Client: What is the target, and where does my 68-residue minibinder sit on it?

Target: MPTRPEPTDRPVLPFASASDFEAFLDREHATTEGIYVKLAKKASGIPSITPAEAVETALCFGWIDAQGFSLNETYWVVRYQPRRPKSMWSQKNVNTVSRLQEQGRMRPAGLAAVEAAKADGRWDRAYAGAATITAPDDLLAALAASPAAAAKFESLGKQDRFVLLQRLHTGLPQTREKRINNMVNTLAGNKVKSTSVQTKVETEKQPKKSDAVTGASKKRKLDEGQGSGAPLANKSSRRAGLRSQNRD

Starting binder: FDIEDYFSNSELKELFNEIYGRPVEISYIKKSDGSYIILEDGNPIGFISADADEDDLFDLIEELKRRQ

Predicted complex (target, then binder):
């Protein structure tokens, strides 16, 4: 079977313990844009920092786990990187950071990430999403305009309601209105992506792709200098390969 | 972060079928902490954290493509 290579866009580093990772972050957290932490699978028997230890240590320095993949039968790799301005805070990580603060373990960079999230509302949105999630005013206004959707929403069980509201709270701001409209139409039993034969607006063909926006994103152009959320569409898949321009 | 703002399961499947050059069953499971596990033919091949953003998702997809 062919051997799959390690990723090449960031260093790939093992750590035998949380202390080793902390020492790395102490030296490097402000000067590197991220690394892949190599995590030994439990069945391997190899001494390794655990996923929980790695996340906890990273949060002390304002870093997060972002994404990961299986490298081979022995290792996963997980990309750890500085938290970016648009990264949402999960309730799990809010709770972990609160505990780390009580323990006196948070470093200045980690505290700065908390203050940034408080300043732009991300901290409050995480708290609401996990423990006391409620429907926000813009969703309530959209439901008020659709009695069928409102009735369906009120009939949802706790878990189904939580999933819908969490999805709304964690999505990108620039897609929020569209996501609310789609959610309301789905709750009302309307066909969201059906033909234009039955249209509430004149429409033009499905905008379905606009995810593009996604495109957009992204990109970027570029992303930061290029804004968050690049639209686009058709080229989004090809533009997604331009992440390096953004580097963020 | 919400994969469903960007892809349905069928859209991911079509993307990976094109890349792999053969039919592949790609799906994802959302975990209770808000993260997602990505599955190839029922086997976990990747994940994305609840605190990630869409650029992290696209980077993961690009990396999974390169690993084919």
């Amino acid at each position: 079977m062919p051997t799959r290579p390690e990723p090449t866009d960031r260093p790939v580093l093992p750590f035998a313990s949380a202390s080793d990772f902390e020492a790395f972050l102490d030296r490097e957290h402000a000067t590197t844009e991220g690394i892949y932490v190599k995590l030994a699978k439990k069945a391997s028997g190899i001494p390794s920092i655990t996923p929980a230890e790695a996340v906890e240590t990273a949060l002390c320095f304002g870093w997060i786990d972002a994404q990961g993949f299986s490298l081979n039968e022995t290792y996963w790799v997980v990309r750890y990187q500085p938290r970016r301005p648009k990264s949402m805070w999960s309730q799990k990580n809010v709770n972990t950071v609160s505990r780390l603060q009580e323990q006196g373990r948070m470093r200045p960079a980690g505290l700065a990430a908390v203050e940034a999230a408080k300043a732009d509302g991300r901290w409050d949105r995480a708290y609401a999403g996990a423990a006391t999630i409620t429907a926000p005013d813009d969703l309530l206004a959209a439901l008020a305009a659709s009695p069928a959707a409102a009735a369906k929403f009120e009939s949802l069980g706790k878990q189904d309601r939580f999933v819908l509201l969490q999805r709304l709270h964690t999505g990108l701001p620039q897609t929020r209105e569209k996501r609310i409209n789609n959610m309301v139409n789905t709750l009302a039993g309307n066909k969201v992506k059906s033909t234009s034969v039955q249209t509430k607006v004149e429409t033009e063909k499905q905008p379905k792709k606009s995810d593009a926006v996604t495109g957009a994103s992204k990109k970027r152009k570029l992303d930061e200098g290029q804004g968050s959320g690049a639209p686009l569409a058709n080229k989004s898949s090809r533009r997604a390969g331009l992440r390096s321009q953004n580097r963020d | 972060f919400d994969i469903e703002d960007y892809f349905s399961n069928s859209e991911l499947k079509e993307l990976f079928n094109e890349i792999y050059g053969r039919p592949v069953e790609i799906s994802y499971i959302k975990k209770s902490d808000g993260s997602y596990i990505i599955l190839e033919d029922g086997n976990p091949i990747g994940f994305i954290s609840a605190d990630a953003d869409e650029d992290d998702l696209f980077d993961l997809i690009e990396e999974l493509k390169r690993r084919q």

Consultant: It is a fungal protein annotated as a bacteriocin-protection protein of the YdeI/OmpD-associated family. The binder's third strand pairs with a target strand around Gly68, and the following loop and second helix present acidic side chains to target Arg79, Arg83, Arg84 and Lys86. All structures and binding effects here are computed, not measured.

Client: What happens with D56T and Q68Y?

Consultant: Predicted affinity is lower. In the second helix, Asp56 forms salt bridges with target Arg79 and Arg84 and a hydrogen bond with Gln81. Threonine only rests against target Ala66 and Gln67, and the binder sits differently. Position 68 has no lasting contact either way, so the lost charge is the likelier cause.

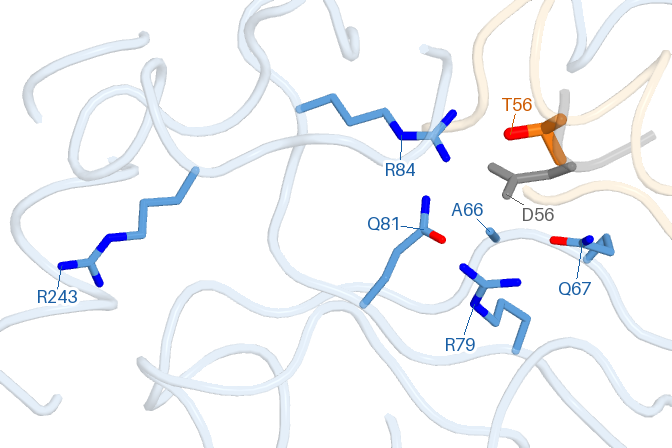
D56T, with the old side chain gray, the new one orange, and target residues including Arg79, Gln81 and Arg84 blue. Each close-up shows one of several predicted models, with close polar atoms joined by dashes; the text counts only contacts that most of the models share.

Client: And E4W with R67Y?

Consultant: This variant comes out behind in the prediction. Tryptophan loses Glu4's salt bridge to target Arg167. Near the binder's other end, Arg67 hydrogen-bonds to the backbone of target Pro5 and Leu71, whereas tyrosine just lies against target Pro2. New contacts with target Arg4 and Pro5 apparently don't compensate.

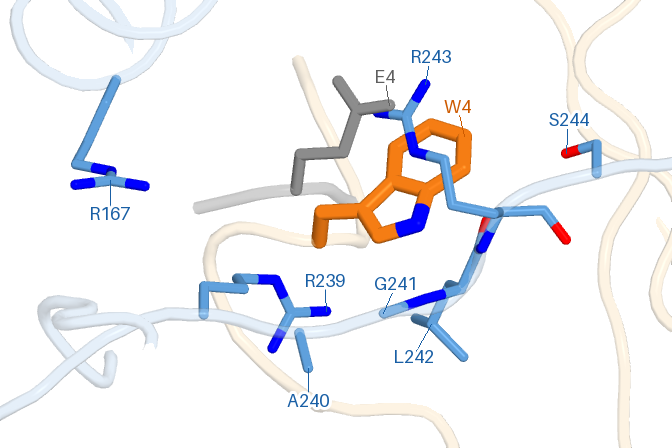
E4W, shown with target Arg167 and Arg239 through Ser244.

Client: How about F1N and R67M?

Consultant: They are expected to hurt badly. The binder's first residue loses its backbone hydrogen bond to target Thr170, and the pose changes. Met67 touches target Pro5, but its side chain cannot donate hydrogen bonds as arginine does.

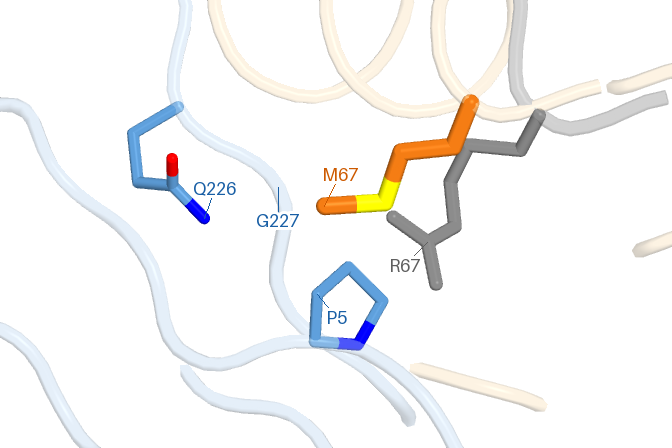
R67M near target Pro5, Gln226 and Gly227, with the old binder overlaid on the new pose.

Client: What about F1E with D56E?

Consultant: The modelled interaction gets much weaker, and no reliable pose emerges. Glutamate keeps Asp56's charge, but its extra length may fit poorly between target Arg79 and Arg84. The Phe1 replacement could also be responsible.

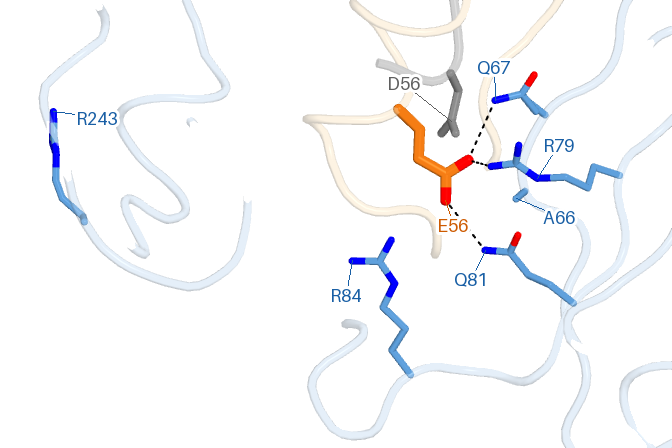
D56E, shown with target Arg79, Gln81 and Arg84.

Client: Suppose we make I45S and D59Y.

Consultant: That variant is predicted to bind more weakly. Ser45 keeps the third strand's backbone hydrogen bond to target Ser70. In the second helix, Tyr59 trades a salt bridge with target Arg79 for hydrogen bonds to target Asp9 and Tyr36. Binder Asp56 loses Arg79 too, suggesting a cost to leaving that arginine unpaired.

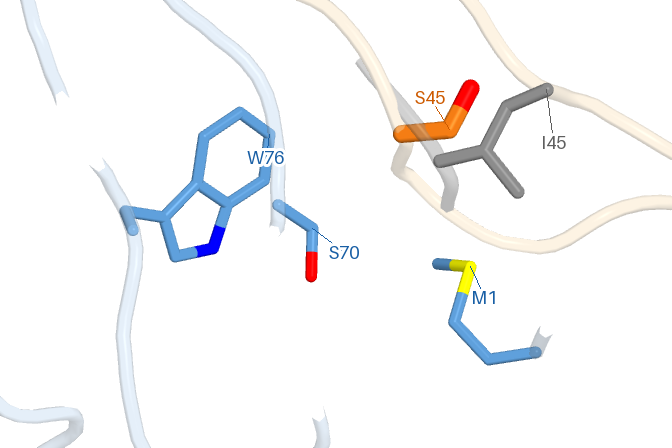
I45S beside target Met1, Ser70 and Trp76.

Client: What do A50G and L60Y do?

Consultant: Predicted affinity is far lower, with no trustworthy placement of the binder. Originally, Ala50 grazes target Ser90 and Leu60 nestles against target Gln67 and Phe69. Glycine might loosen the binder's loop, or tyrosine might crowd the helix contact.

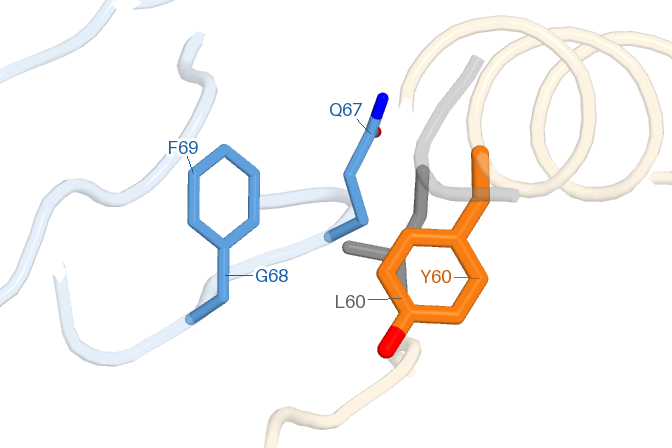
L60Y beside target Gln67, Gly68 and Phe69.

Client: And Y6F with D55Q?

Consultant: The prediction is essentially unchanged, so neither is kept. Position 6 exchanges packing on target Leu172 for a faint touch on Val213. Neutral Gln55 gives up the salt bridge to target Lys86, and binder Asp53 and Glu54 lose that lysine too, so it seems dispensable.

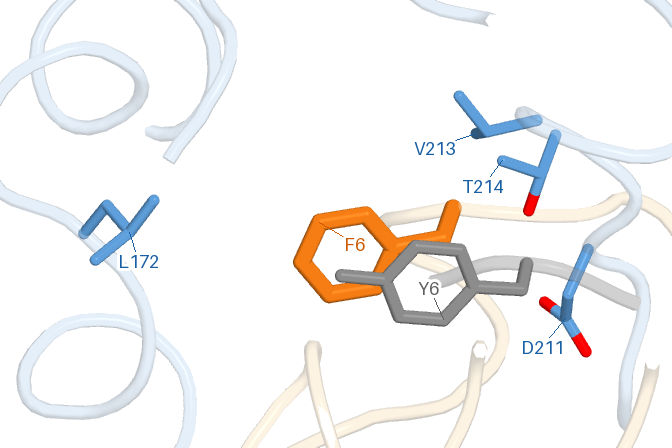
Y6F, shown with target Leu172 and Val213.

Client: How does Y6M fare with D53N?

Consultant: It comes out behind in the prediction, in a different pose. Met6 leaves target Leu172 and only brushes Asn234. In the loop, Asn53 still hydrogen-bonds to target Arg84, but lacks the charge for Asp53's salt bridge, which may explain the decline.

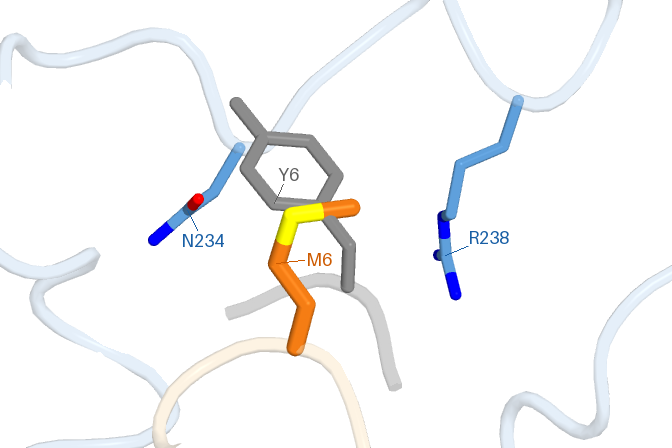
Y6M near target Asn234 and Arg238, with the old binder overlaid on the new pose.

Client: What about F1H and G46F?

Consultant: The modelled interaction weakens sharply. His1 loses the backbone bond to target Thr170. Gly46, in the pairing strand, lies close to target Gly68, Phe69 and Trp76, whereas Phe46 ends up against target Val201 in another pose. A ring may not fit the original spot, though every variant replacing Phe1 has also fared badly.

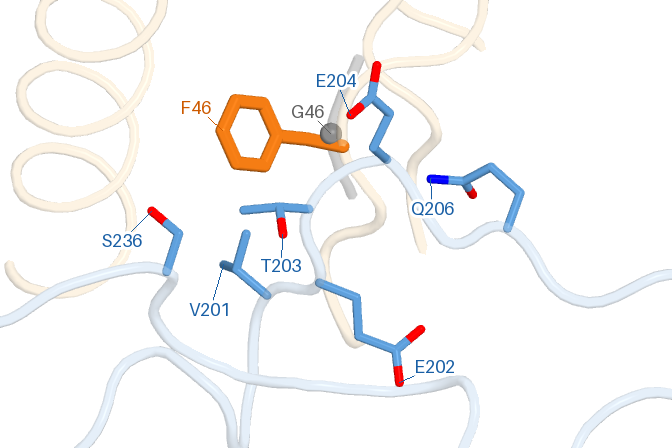
G46F near target Val201 and Glu202, with the old binder overlaid on the new pose.

Client: And E4R with Q68M?

Consultant: Predicted affinity stays about level, and the starting binder remains the best design so far. Reversing the charge at binder position 4 removes the salt bridge to target Arg167, which therefore looks unimportant. Met68, like glutamine, finds no stable partner.

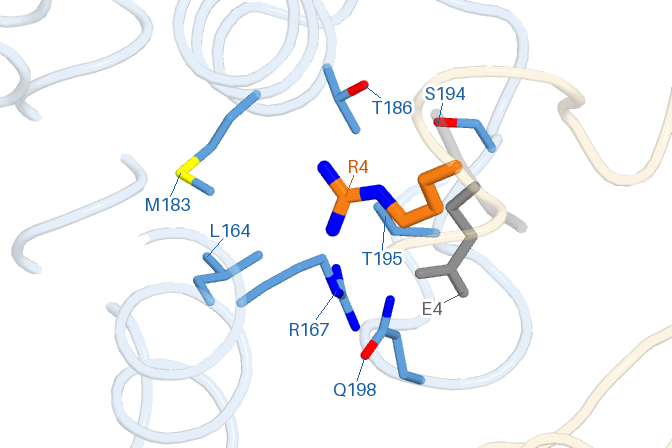
E4R, shown with target Leu164, Arg167 and Met183.

Client: What happens with D5S and S32N?

Consultant: They are expected to help, and this variant becomes the best design so far. Ser5 gives up Asp5's salt bridge to target Arg179, while loop position 32 has no consistent contact before or after. The pose changes, but these contacts don't explain the gain.

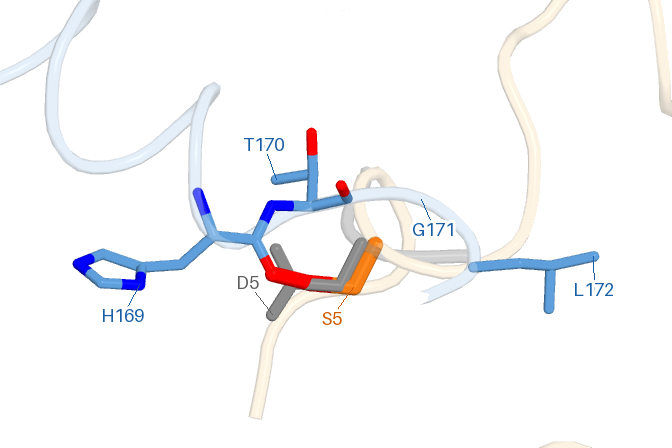
D5S near target His169 through Leu172, with the old binder overlaid on the new pose.

Client: On that design, what about E40R and D59Y?

Consultant: The variant is predicted to bind much more weakly. Position 40, in the second strand, holds no target contact with either charge. Tyr59 again reaches target Asp9 and Tyr36, and again both it and binder Asp56 lack the salt bridge to target Arg79. The repetition supports a role for that pairing.

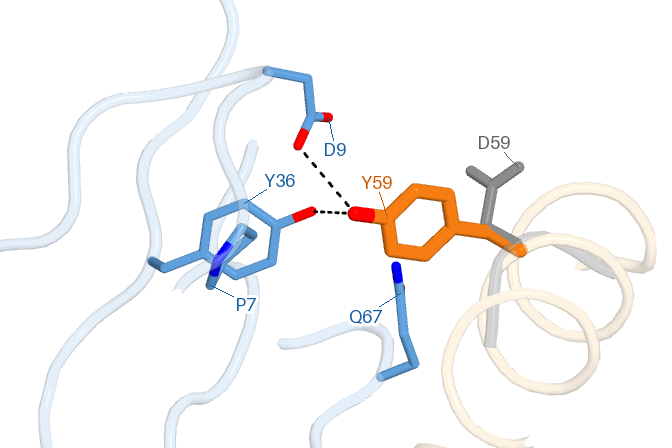
D59Y near target Asp9, Tyr36 and Gln67, with the old binder overlaid on the new pose.

Client: And D51L with E54D?

Consultant: These come out far behind in the prediction. In the binder's loop, Asp51 forms a salt bridge with target Arg83 and hydrogen bonds with Ser90 and Asn93. Leucine's nonpolar side chain can make none of these, probably the main loss. The binder relocates, and Asp54 pairs with target Arg179 instead of Lys86.

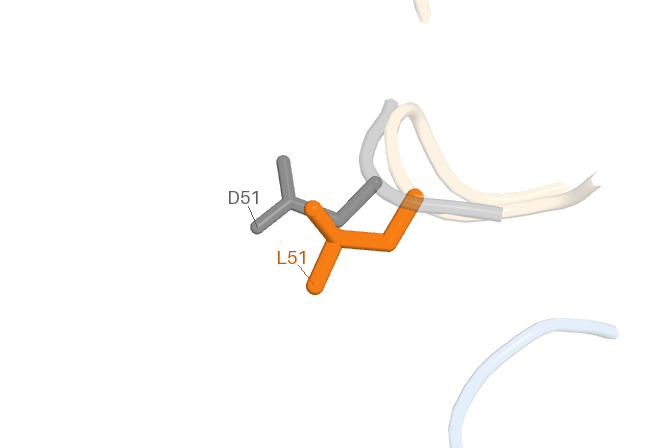
D51L, with the old binder overlaid on the new pose and no target residue near enough to draw.

Client: How about S5P and A50T?

Consultant: The modelled interaction gets stronger, so both join Asn32 in the best design so far. Threonine's hydroxyl hydrogen-bonds to target Ser90, which alanine only grazes, while Pro5, like serine, has no lasting contact. As the pose shifts, binder Tyr20 and Glu40 also engage target Arg4. Thr50 plausibly contributes, but its effect isn't isolated.

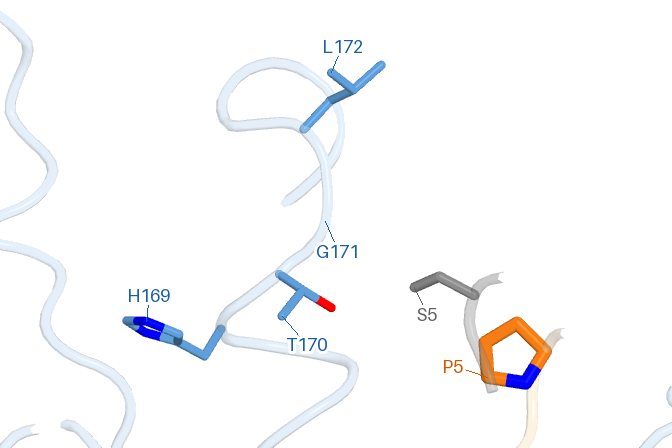
S5P, shown with target His169 through Leu172.

Client: What do D53E and D59A do?

Consultant: Against that design, they are expected to hurt considerably. In a changed pose, Glu53 keeps the salt bridge to target Arg84, though it leaves Lys86. Ala59 cannot pair with target Arg79 and hardly reaches Gln67. That lost charge is the likelier cause, consistent with both tyrosine variants.

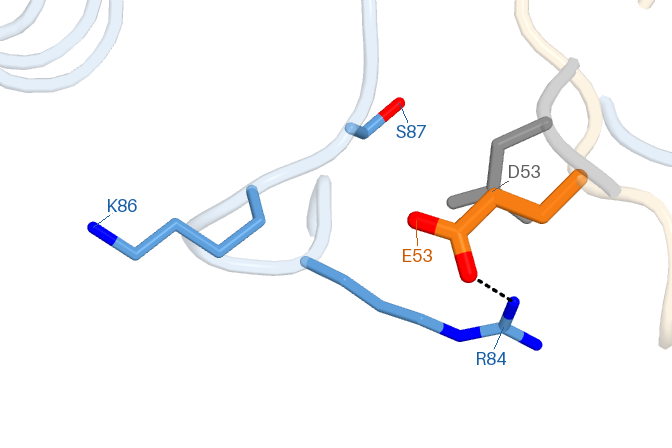
D53E near target Arg84, Lys86 and Ser87, with the old binder overlaid on the new pose.

Client: Which design is best overall?

Consultant: The one carrying D5P, S32N and A50T. Its predicted affinity is far higher than the starting binder's, and its interface is modelled with confidence.

Final binder: FDIEPYFSNSELKELFNEIYGRPVEISYIKKNDGSYIILEDGNPIGFISTDADEDDLFDLIEELKRRQ

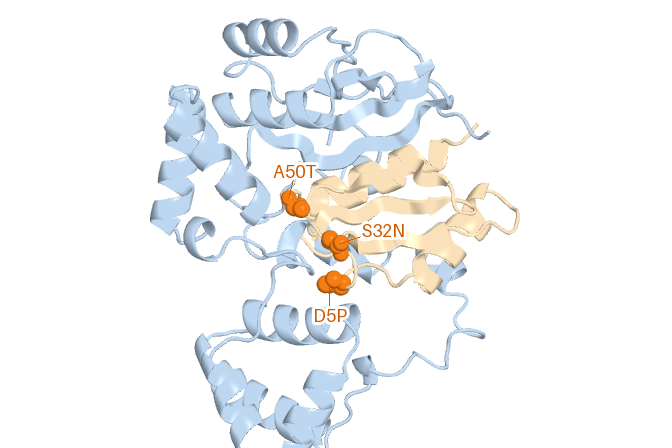
The final complex, with the target pale blue, the binder pale orange, and side chains differing from the start as orange spheres.

Client: So what does this target want?

Consultant: The predictions favor a paired strand followed by well-placed acids. Binder Ile45, Phe47 and Ser49 make backbone bonds to target Ser70, Gly68 and Ala66, with Phe47's ring against target Trp76 and Val78. Aspartate is favored at binder position 51 for target Arg83, Ser90 and Asn93, at 53 for Arg84, at 56 for Arg79 and Arg84, and at 59 for Arg79. A small hydroxyl-bearing side chain at 50 suits target Ser90, and leucine at 60 fits against target Phe69. Binder Tyr20 and Glu40 offer polar partners to target Arg4, while the acids at binder positions 4, 5 and 55 appear optional.

Because the mutations come in pairs, the cautions are inferences. The predictions argue against neutralizing or lengthening the four central aspartates, putting bulky rings at binder positions 46 or 60, or replacing the binder's Arg67 or Phe1, although Phe1 has no steady contact in the final complex.